# Design review: an antibody Fv against an Enterococcus CDI immunity protein

A glutamate on one of the target's helices stands out in this site: in the starting design, four residues of a single antibody loop hydrogen-bond to it. The target is a CDI immunity protein domain-containing protein from Enterococcus, and the binder is an antibody Fv. However plausible, all structures and binding effects here are computed, not measured.

Target sequence: MMMEQDGKRVGGDSDHWIYLTNLKAYNEGFLLGVYLHFPFDEEDLAQAYQTICVGNEFVDEFGYSYEEYFITDYDVPFSVGEYDFPQSLAERFIKAVYKFDLNRK

Starting design: VH: EVQLVESGGGVVQPGGSLRLSCAASGFTGIGIGASWIRQAPGKGLEWVSGISAFGVSTYYRDSVKGRFTISRDNSRKTLYLQMNSLRAEDTAVYYCARVDLPKSSYEITFYWGQGTTVTVSS VL: DIVMTQTPLSLPVTPGEPASISCRSNQDLLYSNGNTYLEWYLQKPGQSPRLLIYKVSNRASGVPDRFSGSGAGTDFTLRISRVEAEDVGVYYCMQDVGDPGTFGQGTKVDIK

Co-folded model of the target and the binder:
Amino acid sequence: MMMEQDGKRVGGDSDHWIYLTNLKAYNEGFLLGVYLHFPFDEEDLAQAYQTICVGNEFVDEFGYSYEEYFITDYDVPFSVGEYDFPQSLAERFIKAVYKFDLNRK
Amino acid sequence: EVQLVESGGGVVQPGGSLRLSCAASGFTGIGIGASWIRQAPGKGLEWVSGISAFGVSTYYRDSVKGRFTISRDNSRKTLYLQMNSLRAEDTAVYYCARVDLPKSSYEITFYWGQGTTVTVSS
Amino acid sequence: DIVMTQTPLSLPVTPGEPASISCRSNQDLLYSNGNTYLEWYLQKPGQSPRLLIYKVSNRASGVPDRFSGSGAGTDFTLRISRVEAEDVGVYYCMQDVGDPGTFGQGTKVDIK
């Protein structure tokens, strides 16, 4: 049974984001993902993982953990790989904003 | 209230080592950059080292490369400067500085700690 | 490294009168995104530095409107329209275009 979380967002107030997806859940036929909006910090990233049940504490009925994520969609002004580290993406966005004045209103 | 508090300064002999810490508290925004800036007695400000939000990139002035290592522990909200092979010219008050980005605003803000004193002498 | 040169290095002032400080860089501070990353800081006696102005002319939160910044390219000015006693201290310009960021030598503002 495939389920999608209702428009949940974590992180900052920008219109730029990555969509983090639980890899094991996806391989099992469930869409379990979250919009992680820039700018974000480690607390936001941890909340995103919690929201999509990524971590050693999340296990299936056989005891196998849901440790892995991948990025299935994004809206940023640079290319994003499926397995890019969210921390590196956060820093790329921050550099772009600071140096490009992208989020000045 | 937001605070940056430096610690770990002291008196050491040339060639010695010190580890400075900078603890951040009360911030609700994102620390998008952090730096160590020093001020020798009676002199102006000198940038020493910088680190990006998640520690992916680190930066050093040429005179400290290979001797100093900046790092951060985001779970403890603490910035570090490991200083090895200290020289007399490293004697200074060391400030940590934070470039902060509020999540509800795109206007960055800058904060400085009170400083910790490093004295390198025989 | 980008060199920042401040003039004057010492500026005696009389309260109520204007003051200005010049900062010059050896390289253009215009970044590729159209912003000029030139900042001004004040270090009051016995205190850590405090940001006054960022991106040439924008006042930081809580900074009185008697402080203003101007300039472009390699030449920049901080102006205080009416100096107050609380404005004494050392003023630094700083660039954040190059790697590393660098400060000017400082301008000590003092009541004469």

Numbering runs sequentially along each chain, not by an antibody scheme. The glutamate is target Glu91, and the loop is CDR-H2. Each variant is built on and compared with the baseline, the best design so far.

1. Heavy-chain Ala53Arg and Tyr106Leu replace a CDR-H2 residue grazing target Glu91 and Ile94 and a CDR-H3 residue grazing target Ser14. Checked in silico, the pair looks like a downgrade. No reliable pose emerges, and this variant alone cannot show which mutation is responsible.

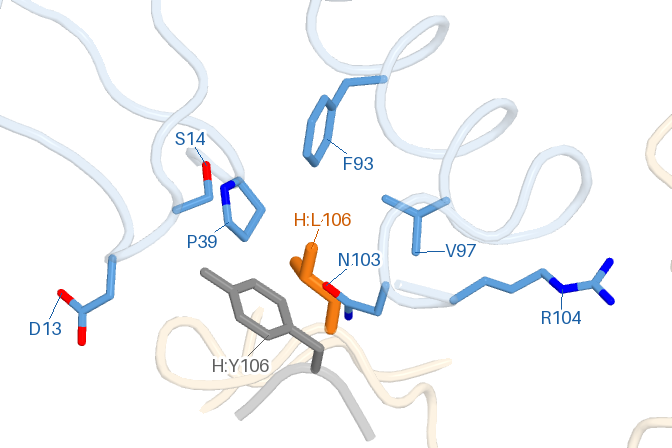
Heavy-chain Tyr106Leu, with the old side chain gray, the new one orange, and target residues including Ser14, Phe93 and Val97 blue. Only one of the repeated predictions is pictured each time, with dashes for its possible hydrogen bonds; a bond that most other predictions lack is treated as absent in the text.

2. Heavy-chain Ser104Thr alters a residue brushing target Asp13, and light-chain Val97Asp one with no stable contact. Should both be adopted, the target is expected to be held about as tightly. Threonine keeps the faint contact and aspartate finds no partner, so both positions seem peripheral.

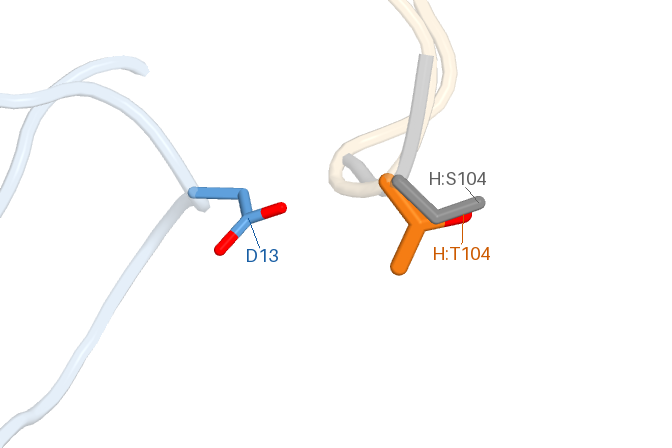
Heavy-chain Ser104Thr with target Asp13.

3. Heavy-chain Ile30Val shortens a CDR-H1 side chain resting on target Pro39, Phe40 and Asp41. Once it is introduced, the modelled interaction persists much as before. Valine reaches the same three residues, suggesting that the extra carbon is dispensable.

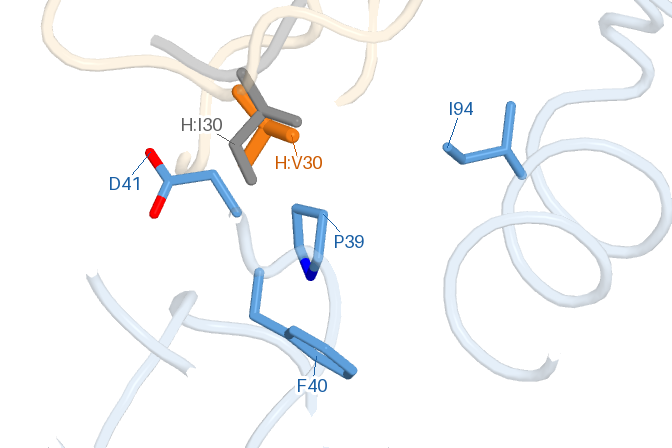
Heavy-chain Ile30Val with target Pro39, Phe40 and Asp41.

4. Heavy-chain Tyr106Leu, this time alone, replaces the ring that grazes target Ser14. In silico, it looks like a wash. Leucine settles against target Tyr98. The loss in variant 1 therefore probably involves heavy-chain Arg53, whose long, charged side chain may be hard to accommodate.

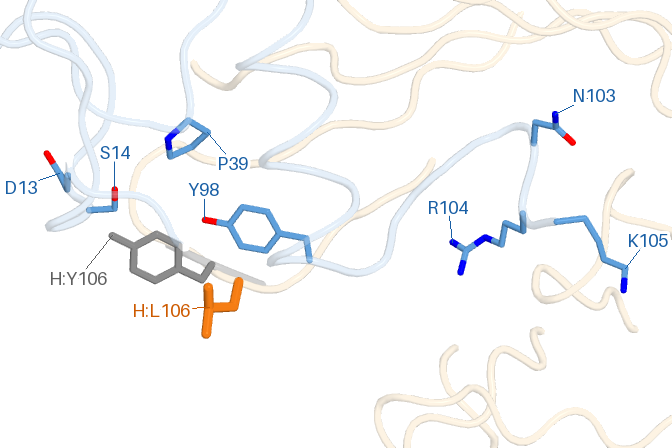
Heavy-chain Tyr106Leu with target residues including Ser14 and Tyr98.

5. Heavy-chain Gly29Ile and Ser52Asp change a glycine skimming target Asp41 and a serine hydrogen-bonded to target Glu91. With both adopted, the predicted hold is far weaker. The model gives no dependable pose. Aspartate would likely repel the glutamate, although losing a flexible glycine could also distort CDR-H1.

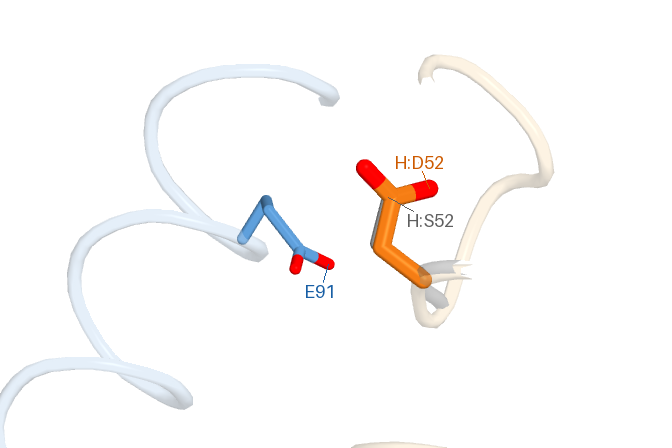
Heavy-chain Ser52Asp with target Glu91.

6. Light-chain Tyr37Val removes a CDR-L1 ring that lies against target Lys99 and hydrogen-bonds to its backbone. The computed interaction is essentially unaltered. Valine makes no lasting contact, but light-chain Asn35 picks up a bond to the same backbone, which may compensate.

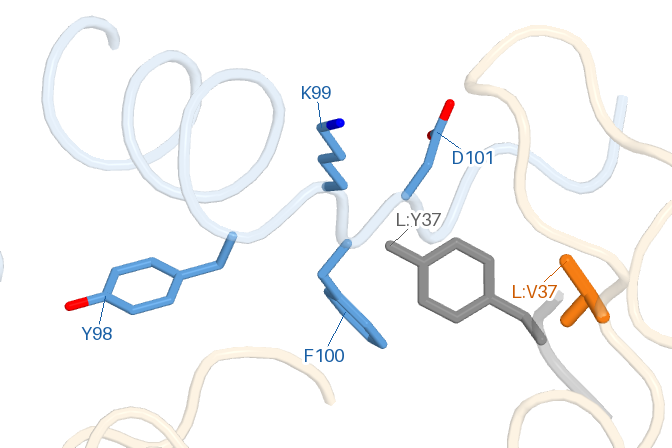
Light-chain Tyr37Val with target Tyr98 through Asp101.

7. Heavy-chain Phe54His and Tyr106Val replace two aromatics. The phenylalanine nestles among target Phe40, Asp41, Glu42, Gln87, Ala90 and Glu91, while the tyrosine grazes target Ser14. Checked computationally, this is a downgrade, with no trustworthy pose. The smaller, more polar histidine plausibly fills that pocket less well, though its effect is not isolated.

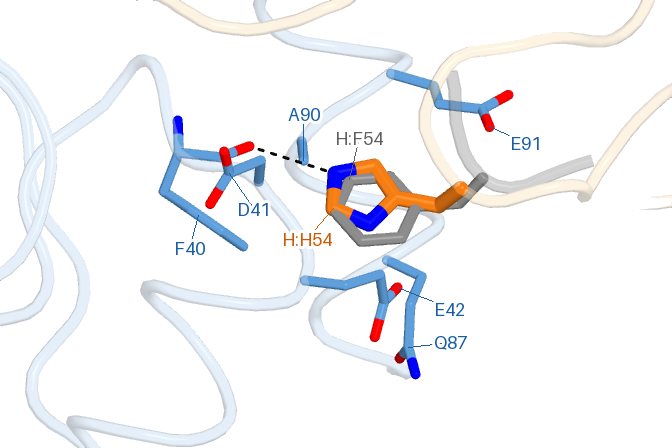
Heavy-chain Phe54His with target residues including Phe40, Ala90 and Glu91.

8. Light-chain Lys55His changes a CDR-L2 residue with no consistent target contact. Should it be adopted, the predicted grip is about the same. The pose shifts: histidine brushes target Lys99, light-chain Asn35 bonds to that residue's backbone, and heavy-chain Ile32 meets target Phe100. These additions bring no evident benefit.

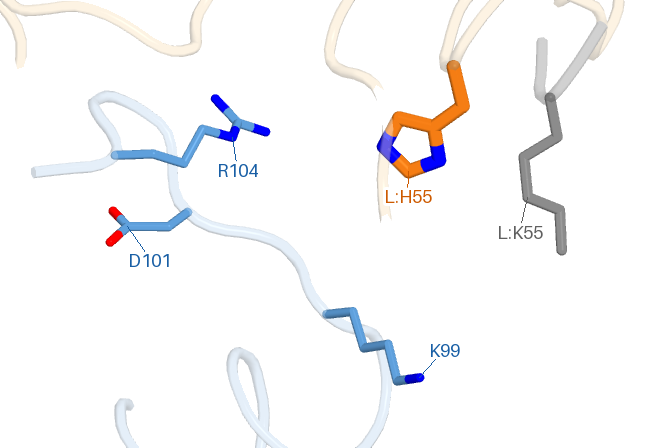
Light-chain Lys55His with target Lys99, Asp101 and Arg104.

9. Heavy-chain Lys103Leu replaces the salt-bridge partner of target Asp44, and light-chain Tyr37His the ring against target Lys99. Once both are introduced, the modelled interaction weakens, and the pose becomes uncertain. Since the light-chain position tolerates valine, the lost charge is the likelier cause, though histidine may contribute.

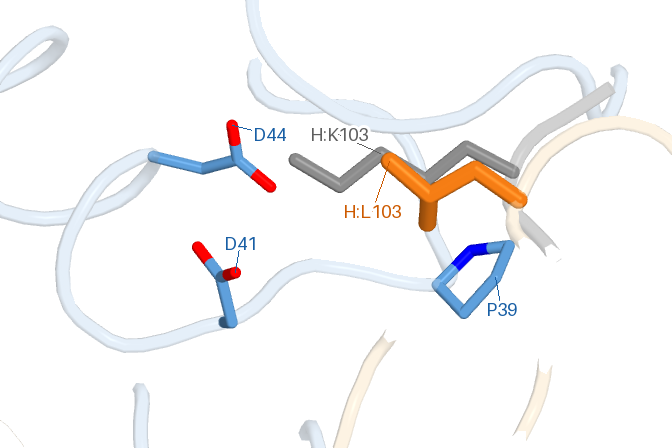
Heavy-chain Lys103Leu with target Pro39, Asp41 and Asp44.

10. Heavy-chain Ala53His enlarges the residue just reaching target Glu91 and Ile94. In silico, it comes out about even. In a shifted pose, histidine leans on target Glu91 and hydrogen-bonds to the backbone of target Phe40, so there appears to be room for a larger side chain.

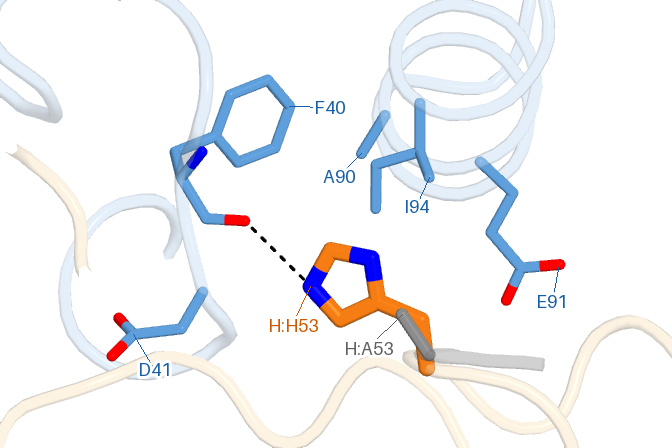
Heavy-chain Ala53His with target Phe40, Glu91 and Ile94.

11. Heavy-chain Ile32Val trims a side chain lying on target Ile94, and light-chain Asn33Asp changes one bonded to the backbone of target Lys99. With both, the target is predicted to be held about equally well. Valine keeps its contact, while aspartate, lacking the amide donor, loses its bond. A backbone bond to target Glu91 passes from heavy-chain Val56 to Ala53. The starting design remains the baseline.

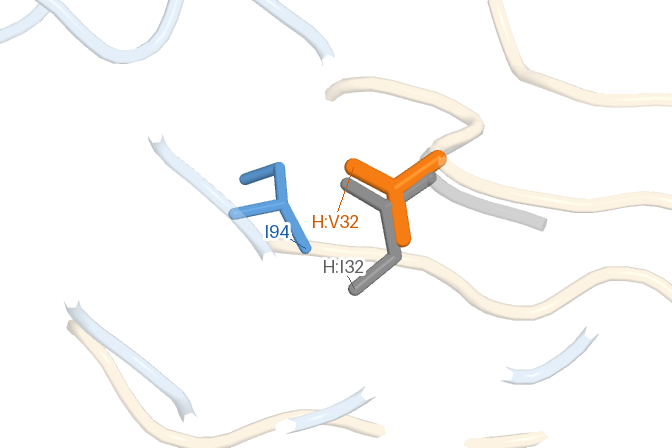
Heavy-chain Ile32Val with target Ile94.

12. Heavy-chain Gly33Ile adds a side chain at a CDR-H1 position with no stable target contact. Once it is introduced, the predicted interaction strengthens, and this becomes the baseline. Isoleucine makes no steady contact itself, but the pose shifts, bringing heavy-chain Ile32 onto target Tyr98 and heavy-chain Tyr106 onto target Phe93 and Val97. The benefit seems indirect, perhaps from bracing the loops against this hydrophobic helix face.

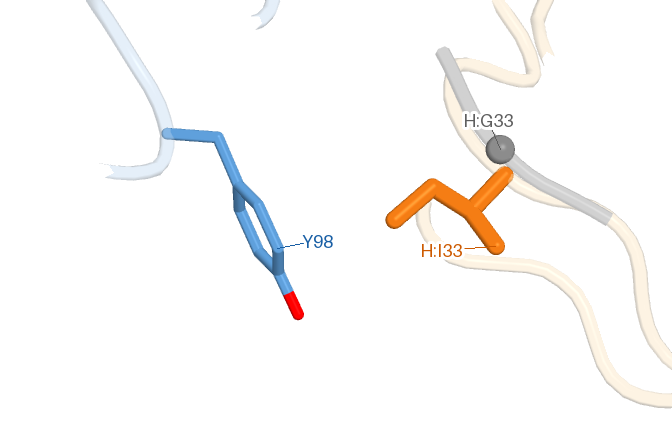
Heavy-chain Gly33Ile with target Tyr98.

13. Heavy-chain Ile33Val shortens that new side chain, which has no firm target contact. Computationally it is a wash, and isoleucine stays. Valine also stands clear of the target, and heavy-chain Tyr106 loses target Phe93. A smaller branched residue apparently gives similar support.

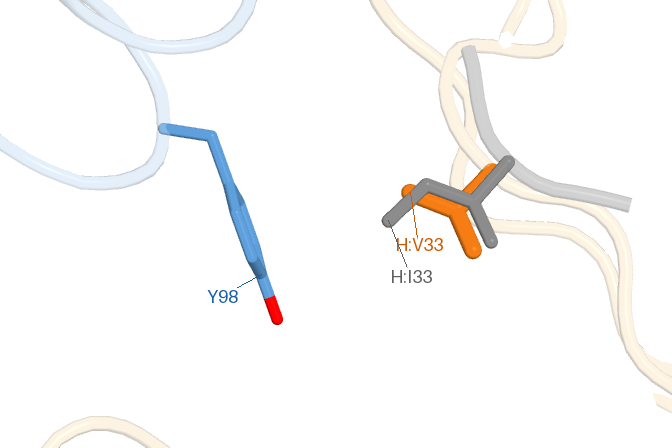
Heavy-chain Ile33Val with target Tyr98.

14. Heavy-chain Ile108Phe changes a CDR-H3 residue resting on target Tyr98. Should it be adopted, the expected hold is much the same, so the baseline stands. Phenylalanine keeps that contact, but the pose moves and the three contacts gained in variant 12 disappear. The contacts do not explain why this costs so little.

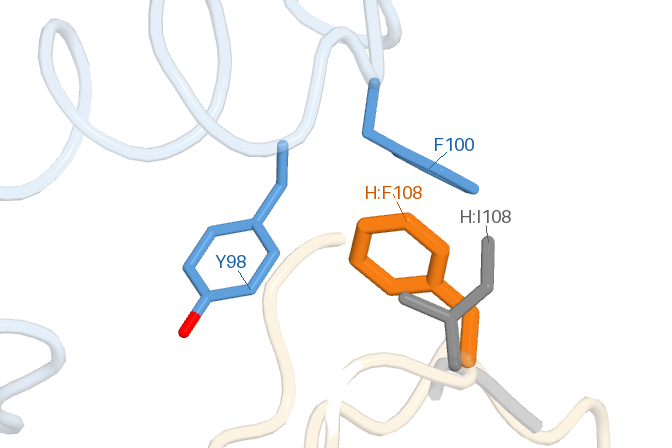
Heavy-chain Ile108Phe with target Tyr98 and Phe100.

15. Heavy-chain Val56Leu lengthens a CDR-H2 residue that touches target Glu91 and bonds to it through the backbone. With leucine in place, the computed interaction strengthens, and the mutation joins the baseline. Leucine spans target Gln87, Ser88 and Glu91. This wider coverage of the helix probably outweighs the loss of a salt bridge that the previous baseline makes between light-chain Lys55 and target Asp101.

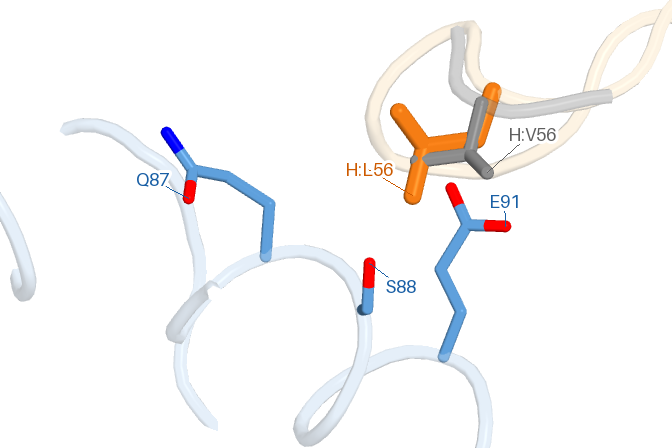
Heavy-chain Val56Leu with target Gln87, Ser88 and Glu91.

16. Heavy-chain Ile33Leu changes a residue without steady contacts, and heavy-chain Lys103Ser one that now forms salt bridges with target Asp41 and Asp44 and a backbone bond with target Asp13. Checked in silico, the pair is a step down and is dropped. Leucine gains no contact, and serine keeps only the backbone bond. As in variant 9, lost charge is the likely cause, but the second mutation prevents certainty.

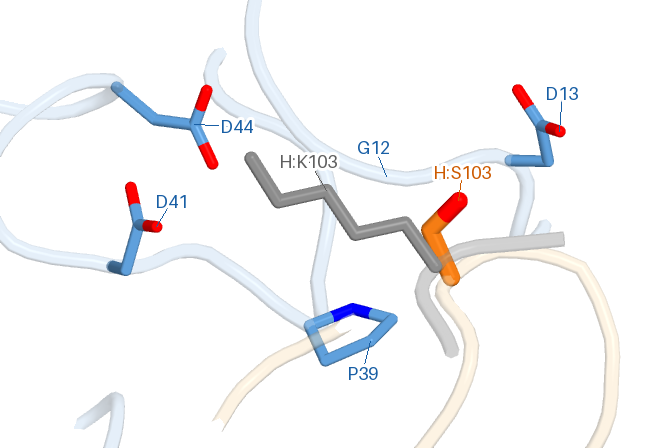
Heavy-chain Lys103Ser with target Asp13, Asp41 and Asp44.

17. Heavy-chain Ala53Leu enlarges the residue grazing target Glu91 and Ile94, and light-chain Val97Phe one now brushing target Lys99. With both adopted, the target is predicted to be held more tightly, and both enter the baseline. Leucine fits against target Asp41 and Ile94, while phenylalanine stays marginal. Two salt bridges go: heavy-chain Lys103 to target Asp41, and light-chain Asp96 to target Lys99. The new packing may explain the gain, but neither mutation is tested alone.

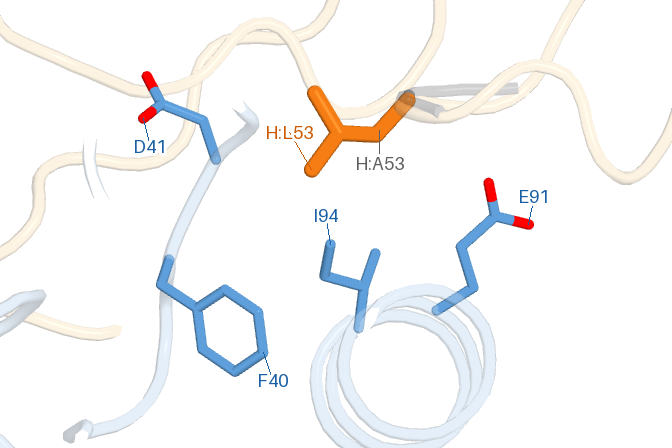
Heavy-chain Ala53Leu with target Asp41, Glu91 and Ile94.

The best design is variant 17, carrying heavy-chain Gly33Ile, Ala53Leu and Val56Leu and light-chain Val97Phe. It is predicted to bind far better than the starting design, with a confidently modelled interface.

Final design: VH: EVQLVESGGGVVQPGGSLRLSCAASGFTGIGIIASWIRQAPGKGLEWVSGISLFGLSTYYRDSVKGRFTISRDNSRKTLYLQMNSLRAEDTAVYYCARVDLPKSSYEITFYWGQGTTVTVSS VL: DIVMTQTPLSLPVTPGEPASISCRSNQDLLYSNGNTYLEWYLQKPGQSPRLLIYKVSNRASGVPDRFSGSGAGTDFTLRISRVEAEDVGVYYCMQDFGDPGTFGQGTKVDIK

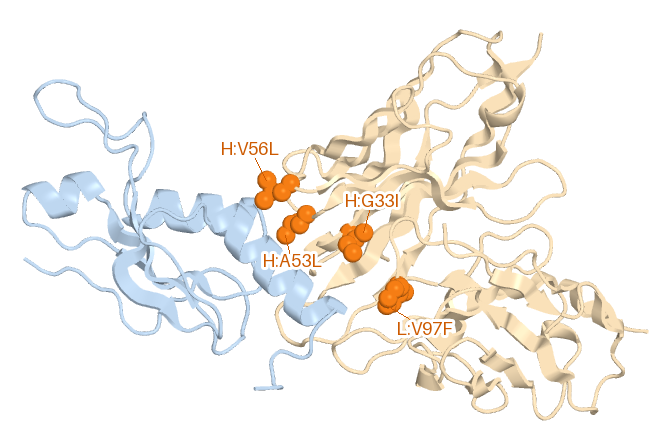
The final complex, with the target pale blue, the binder pale orange and the mutated side chains as orange spheres.

The predictions favor a binder anchored by CDR-H2 around target Glu91. Heavy-chain Ser52 and the loop backbone supply hydrogen bonds, Phe54 fills the adjoining pocket, and Leu56 extends along the helix. Leucine also appears to suit heavy-chain position 53. Target Ile94 and Tyr98 take hydrophobic partners at heavy-chain positions 32 and 108, and isoleucine or valine is preferred to glycine at heavy-chain 33, where isoleucine touches target Tyr98 in the final model.

Beside target Pro39 and Asp44, the models support a branched hydrophobic residue at heavy-chain 30 and lysine at heavy-chain 103. Light-chain contacts around target Lys99 are more forgiving. The changes to avoid, each inferred from paired mutations, are all heavy-chain: an acid at 52, arginine at 53, histidine at 54 and loss of the positive charge at 103.